Designing a minibinder against ribosomal protein bS20

An arginine projects from the middle of a long helix in bacterial small ribosomal subunit protein bS20, with hydrophobic side chains to one side and mostly polar ones to the other. This surface is the target of a 93-residue minibinder.

Target sequence: MANIKSAIKRVEVNEKKRVSNSKQLSAMRTEVKRVEKAVEANDTDNAKSLFQSASKHIDKAAQKGIIHQNAANRQKSRLANKINAL

Starting binder: SDLDKLEKIFLLRVDDAIEAVKDSDLSDSIKKELQDFLDWAKKNGVARPKETKNRTESLIEKYKDNPDFDDVGIRMGKLLEPLNVVILIKDHQ

Structure prediction before any mutation:
Amino acid sequence: MANIKSAIKRVEVNEKKRVSNSKQLSAMRTEVKRVEKAVEANDTDNAKSLFQSASKHIDKAAQKGIIHQNAANRQKSRLANKINAL
Amino acid sequence: SDLDKLEKIFLLRVDDAIEAVKDSDLSDSIKKELQDFLDWAKKNGVARPKETKNRTESLIEKYKDNPDFDDVGIRMGKLLEPLNVVILIKDHQ
Repeated sequence: MANIKSAIKRVEVNEKKRVSNSKQLSAMRTEVKRVEKAVEANDTDNAKSLFQSASKHIDKAAQKGIIHQNAANRQKSRLANKINAL
Repeated sequence: SDLDKLEKIFLLRVDDAIEAVKDSDLSDSIKKELQDFLDWAKKNGVARPKETKNRTESLIEKYKDNPDFDDVGIRMGKLLEPLNVVILIKDHQ
């Protein structure tokens, strides 16, 4: 029989991790938005530089399980296509 | 109480799943199905934890092969941990 107090503690510990991961997800989305803004401004060199930074955040979020790897790959492809169309 | 703590955490995770549905590329009909369930779970989930768990698992299984569901599935899966503990507490009462 599982120790109920121990199970509750584990839920609370995991909730703190979830909240921390939410902050990392927000940072990733900010980096993605910066790429999109550079593309909208036709600033190809800046968009390419920002894409490298956004890709690192996307990959780290996938590594931590914050997003699925398939979603990470689609997001990177979407941004790359936008840059290539400039 | 212990149940109050678990309910608070569960509701935060339901809100997280709701946002994932809104941000997804899922079709409008799938978004409505998932949103209707999550709205129901906000109101009923801790009171009916076995039903909520079963419906959560069923929806995850239904859409597991849809790549647009992947992120929603991760968030919905996180509902199960507090629900399992709620079930454990209620089975020992």

All structures and effects described here come from a structural model, so they are plausible but untested predictions. The binder meets the target mainly through its first and fourth helices. Each mutant carries one substitution in the binder and is compared with the parent, the best design so far.

1. Binder Asp70, in helix 4, touches target His68 and hydrogen-bonds to target Asn70. What does Asp70→Glu do? Predicted binding is unchanged, and the parent stays. The longer acid only grazes target Arg74, while binder Asp71 gains a salt bridge to target Arg29, perhaps offsetting the loss.

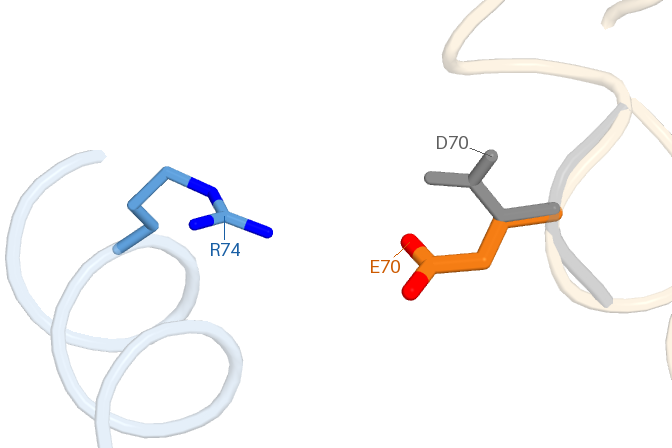
Asp70→Glu near target Arg74, with the old binder laid onto the new pose, the old side chain gray, the new one orange and target residues blue. Only one of the repeated predictions is pictured each time, with dashes for its possible hydrogen bonds; some don't hold up in repeat predictions, and the text doesn't count them.

2. Binder Leu12, in helix 1, brushes target Glu15 and Arg18. How does Leu12→Ala fare? It makes no difference to predicted binding and is not kept. Alanine has the same faint contacts, suggesting that leucine's extra carbons add little here.

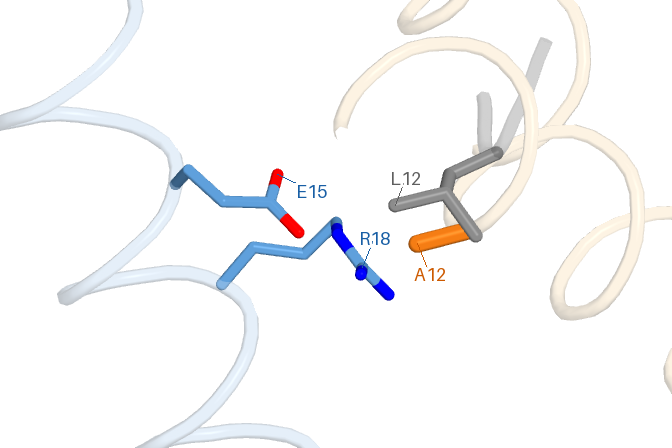
Leu12→Ala beside target Glu15 and Arg18.

3. Late in helix 4, binder Leu88 just reaches target Ile4. What follows from Leu88→Phe? Predicted binding holds level, so leucine stays. The ring rests against Ile4 and binder Leu6 picks up target Ile8, but extra packing at this end apparently counts for little.

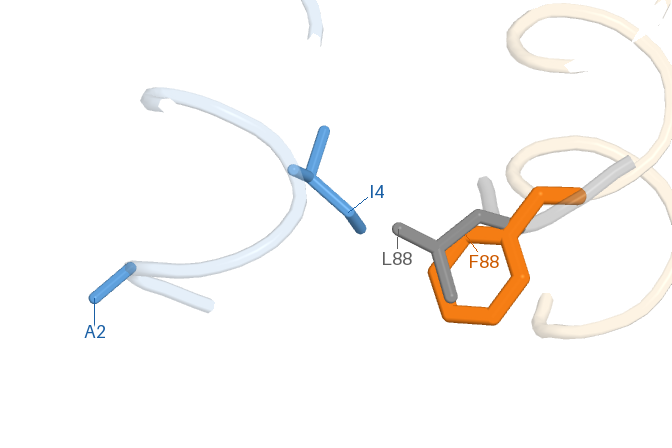
Leu88→Phe with target Ala2 and Ile4.

4. And Leu88→Ile, at that same light contact with target Ile4? The parent again remains, with predicted binding unchanged. Isoleucine also sits closer against Ile4, so the position seems to accept several hydrophobic shapes.

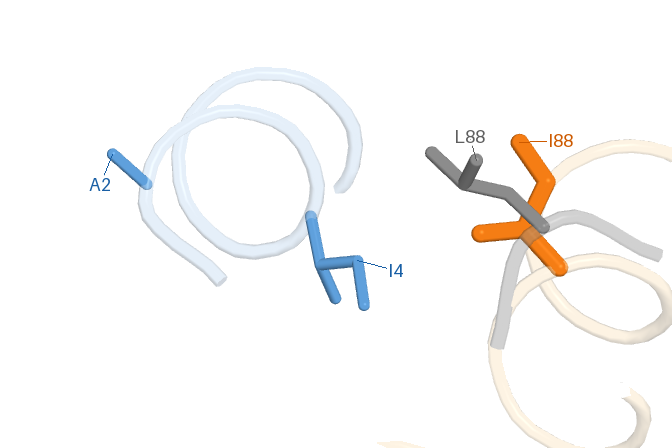
Leu88→Ile with target Ala2 and Ile4.

5. What comes of Asp70→Ser, which removes the binder's acid beside target His68 and Asn70? Predicted binding is unaffected, and the substitution is dropped. Serine makes no lasting contact, which suggests that this parent depends little on position 70.

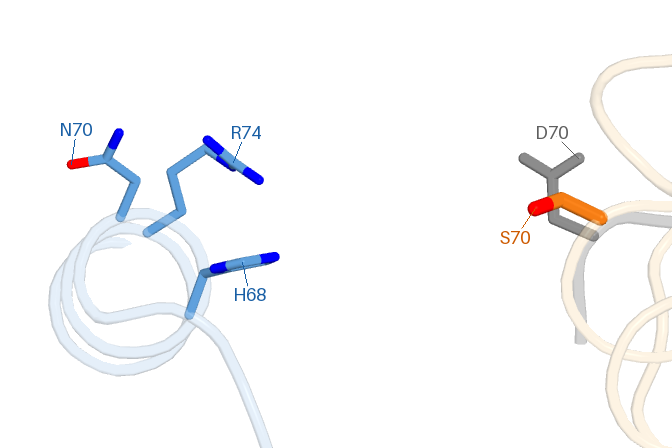
Asp70→Ser with target His68, Asn70 and Arg74.

6. Binder Leu6, in helix 1, lies against target Val11. What happens with Leu6→Phe? Predicted binding is greatly reduced, and leucine stays. The model cannot place this mutant reliably, so there are no contacts to interpret, though a rigid ring may be too bulky here.

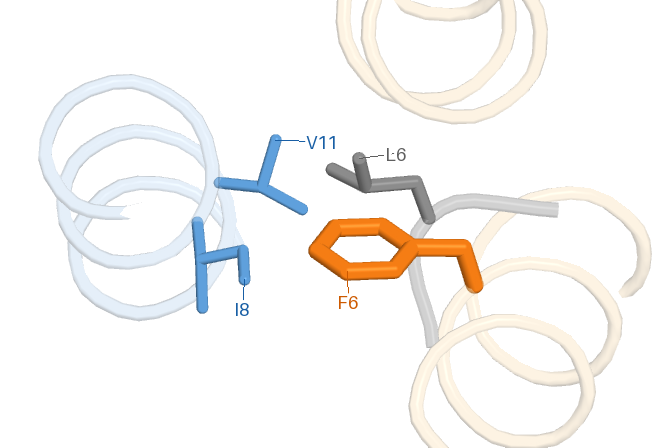
Leu6→Phe with target Ile8 and Val11.

7. From helix 4, binder Arg75 hydrogen-bonds to the backbone of target Ile66. Does Arg75→Phe matter? Predicted binding stays about the same, and arginine is retained. The ring skims target Leu25 and Ile66, and helix 1 trades some packing for a salt bridge from binder Lys5 to target Glu12. The original hydrogen bond appears dispensable.

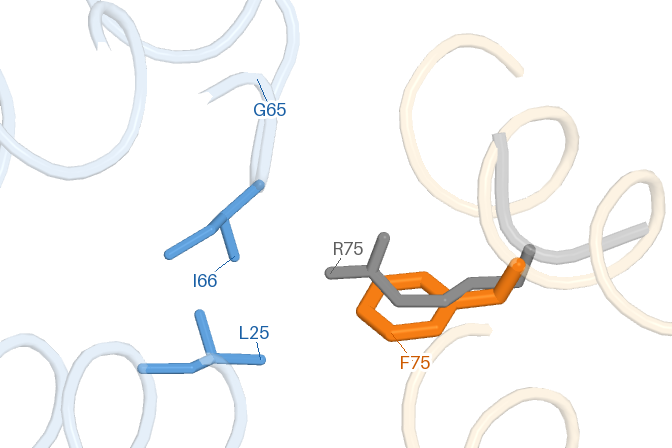
Arg75→Phe with target Leu25, Gly65 and Ile66.

8. At the start of helix 4, the backbone of binder Pro67 hydrogen-bonds to target Arg74. What is the effect of Pro67→Ile? Predicted binding is greatly improved, and this mutant becomes the parent. Isoleucine nestles against target Arg74, Gln75 and Arg78, whose long side chains offer nonpolar surface beneath their polar tips. Binder Leu6 also gains target Ile8, and binder Asp16 and Asp23 gain hydrogen bonds involving target Ser22 and Arg29, respectively. The benefit probably combines local packing with a better seating of the whole binder.

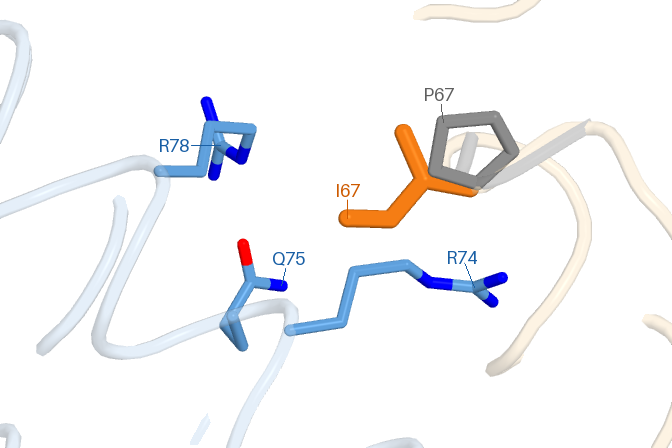
Pro67→Ile with target Arg74, Gln75 and Arg78, the old binder laid onto the new pose.

9. In a binder loop, Asp65 makes glancing contact with target Arg74. Where does Asp65→Glu lead? It leaves predicted binding unchanged and is set aside. Glutamate is just as marginal a contact, so the added reach seems to find no partner.

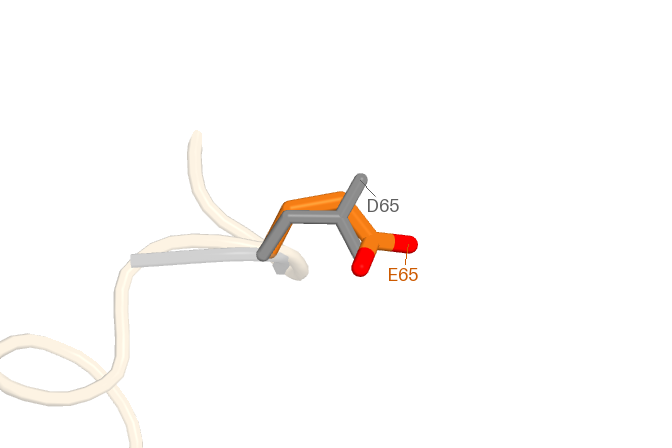
Asp65→Glu, with no target residue near enough to draw.

10. Binder Glu81, in helix 4, leans on target Val11 and Asn14 and hydrogen-bonds to the latter. How does Glu81→Leu compare? Predicted binding is sharply reduced, so glutamate stays. Leucine touches both residues but cannot hydrogen-bond to the amide. That loss is the likely cause, even though binder Arg13 now bonds to Asn14.

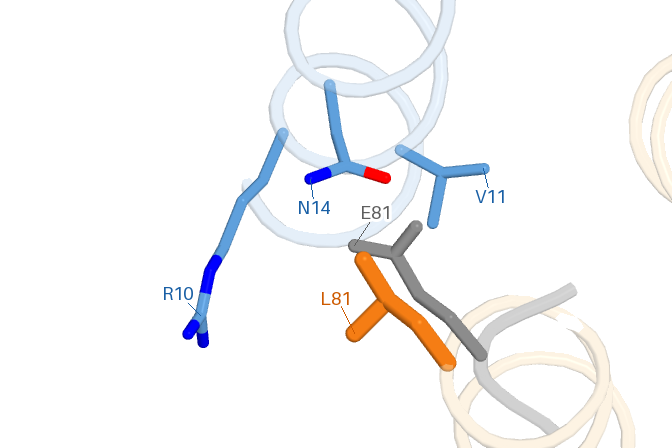
Glu81→Leu with target Arg10, Val11 and Asn14.

11. In the current parent, binder Asp70 forms a salt bridge with target Arg74. What does Asp70→Glu do in this setting? Predicted binding is reduced, and aspartate is kept. The bridge survives, so the contacts do not explain the drop. A substitution that is neutral in one parent can be costly in another.

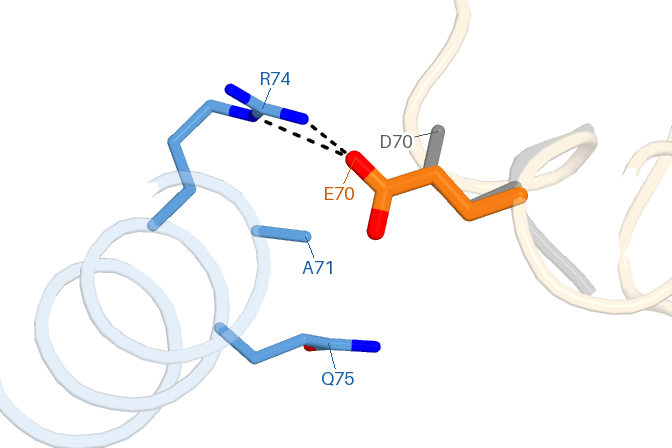
Asp70→Glu with target Ala71, Arg74 and Gln75.

12. What about Glu81→Asp, which shortens the binder's acid against target Val11 and Asn14? The mutant is discarded, as predicted binding is reduced. Aspartate loses Asn14 and scarcely meets Val11. Together with the leucine mutant, this suggests a need for both reach and a hydrogen-bonding tip.

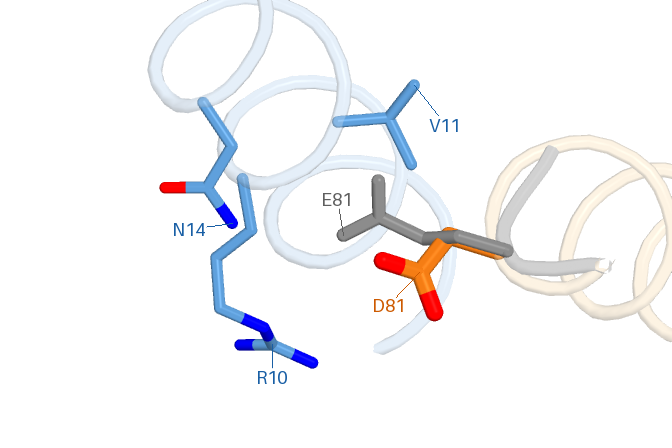
Glu81→Asp with target Arg10, Val11 and Asn14.

13. Binder Arg13, in helix 1, forms a salt bridge with target Glu15 and lies along target Arg18, despite their like charges. What results from Arg13→Tyr? Predicted binding is much reduced, and the parent stands. Tyrosine keeps contact with Arg18, but the bridge goes, as do several contacts elsewhere. Pairing with Glu15 probably outweighs any repulsion between the arginines.

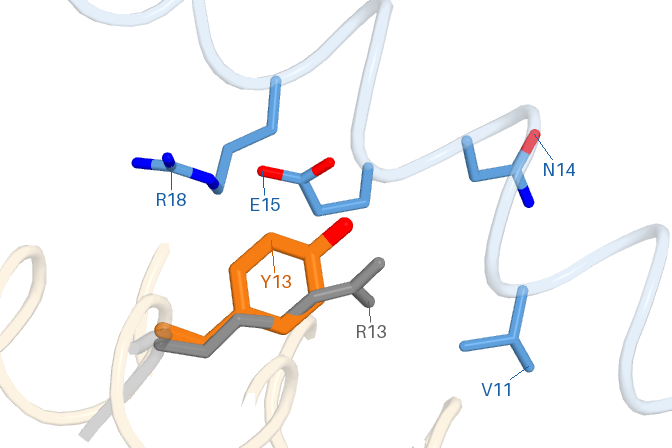
Arg13→Tyr with target Val11, Asn14, Glu15 and Arg18.

14. Binder Leu6 now touches both target Ile8 and Val11. How does the design take Leu6→Met? With predicted binding unchanged, leucine remains. Methionine covers the same residues, and its flexible chain presumably adapts where phenylalanine's ring cannot.

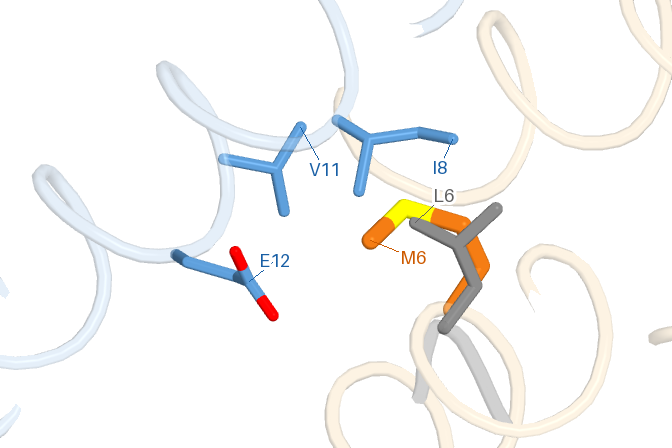
Leu6→Met with target Ile8, Val11 and Glu12.

15. In helix 1, binder Asp16 makes a salt bridge to target Arg18 and a hydrogen bond to target Ser22. What does Asp16→Leu bring? A large reduction in predicted binding rules it out. Leucine rests on Arg18 but replaces neither polar interaction, and contacts with target Ile8, Arg29 and Arg78 also disappear. The acid likely helps hold the binder in register.

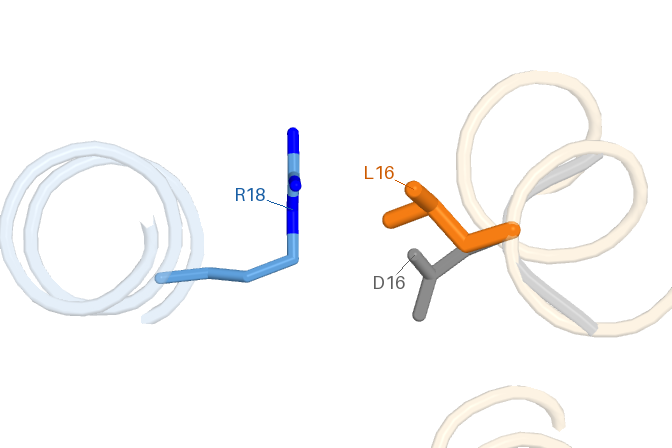
Asp16→Leu beside target Arg18, with the old binder laid onto the new pose.

16. Binder Ile67 sits against target Arg74, Gln75 and Arg78. What happens when Ile67→Leu moves its branch point? Predicted binding is heavily reduced, so isoleucine stays. Leucine finds no stable contact, and the distant contacts that arrive with isoleucine vanish too. Since the two are isomers, shape rather than hydrophobicity alone appears decisive.

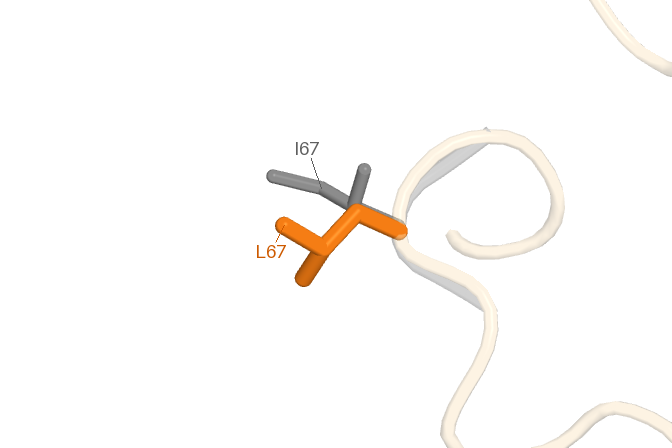
Ile67→Leu, with the old binder laid onto the new pose and no target residue near enough to draw.

17. Binder Lys78, in helix 4, runs alongside target Arg18. How does Lys78→Tyr turn out? Predicted binding is improved, making this the new parent. Tyrosine also lies against Arg18, while a hydrogen bond from binder Arg75 to target Ser22 is lost. The contacts show no obvious gain, but removing a positive charge and offering the arginine an aromatic face may both help.

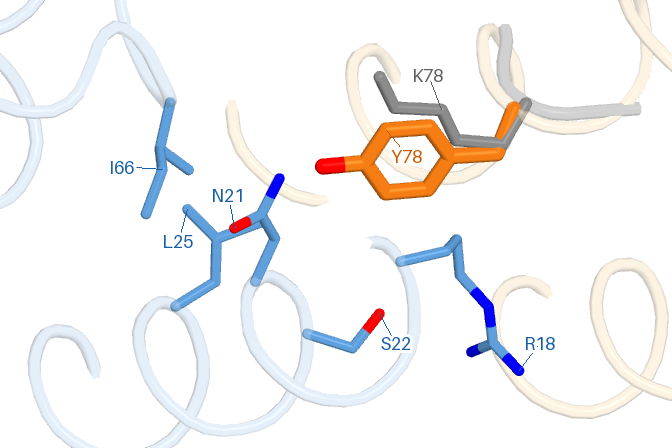
Lys78→Tyr with target Arg18, Asn21, Ser22, Leu25 and Ile66.

18. Further along helix 4, binder Val85 contacts target Ala7. What does the hydroxyl of Val85→Thr change? Predicted binding is essentially the same, and valine is kept. The similarly shaped threonine touches Ala7 and target Ile8, perhaps balancing some packing lost by helix 1.

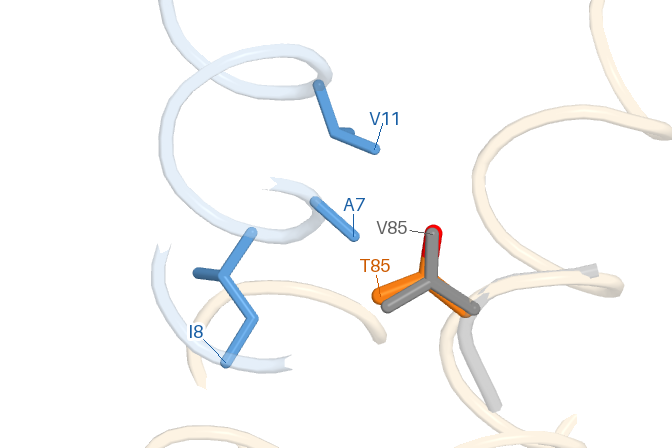
Val85→Thr with target Ala7, Ile8 and Val11.

19. Binder Asn66, in the loop before helix 4, has no persistent target contact. What comes of Asn66→Gly? Predicted binding is unchanged, and the parent is retained. Glycine makes no contact either, and the loop seems to tolerate its flexibility.

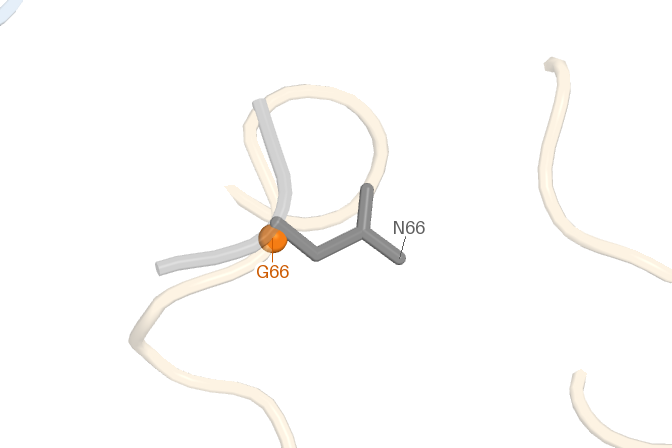
Asn66→Gly, with no target residue near enough to draw.

The best design carries Pro67→Ile and Lys78→Tyr. Its interface is modelled with confidence, and its predicted binding is greatly improved over the start.

Final binder: SDLDKLEKIFLLRVDDAIEAVKDSDLSDSIKKELQDFLDWAKKNGVARPKETKNRTESLIEKYKDNIDFDDVGIRMGYLLEPLNVVILIKDHQ

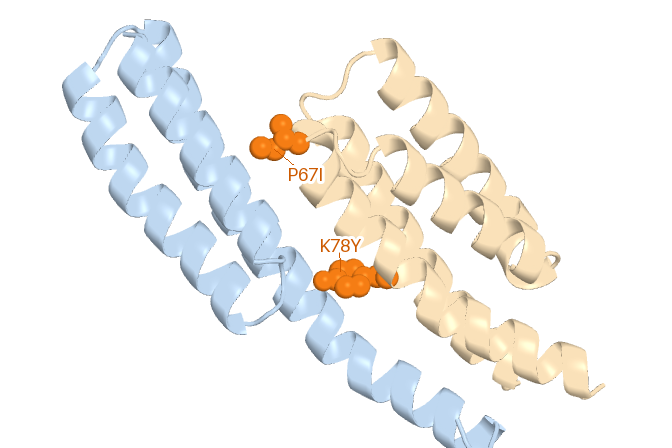
The final complex, with the target pale blue, the binder pale orange and side chains that differ from the start as orange spheres.

For this target, the predictions favor a polar center with well-fitted packing on either side. Around target Arg18, they favor aspartate at binder position 16, tyrosine at 78, and arginine at 13 to pair with target Glu15. Binder position 81 does best with glutamate, which reaches target Asn14. On one flank, binder position 67 favors isoleucine against target Arg74, Gln75 and Arg78, supported by aspartate at 70. On the other, binder position 6 suits leucine or methionine against target Ile8 and Val11.

Binder positions 12, 65, 66, 75, 85 and 88 tolerate the substitutions tried. The predictions argue against trading the central charged residues at 13, 16 and 81 for hydrophobic ones, shortening the acid at 81, lengthening the acid at 70 once isoleucine is at 67, or placing phenylalanine at 6 or leucine at 67.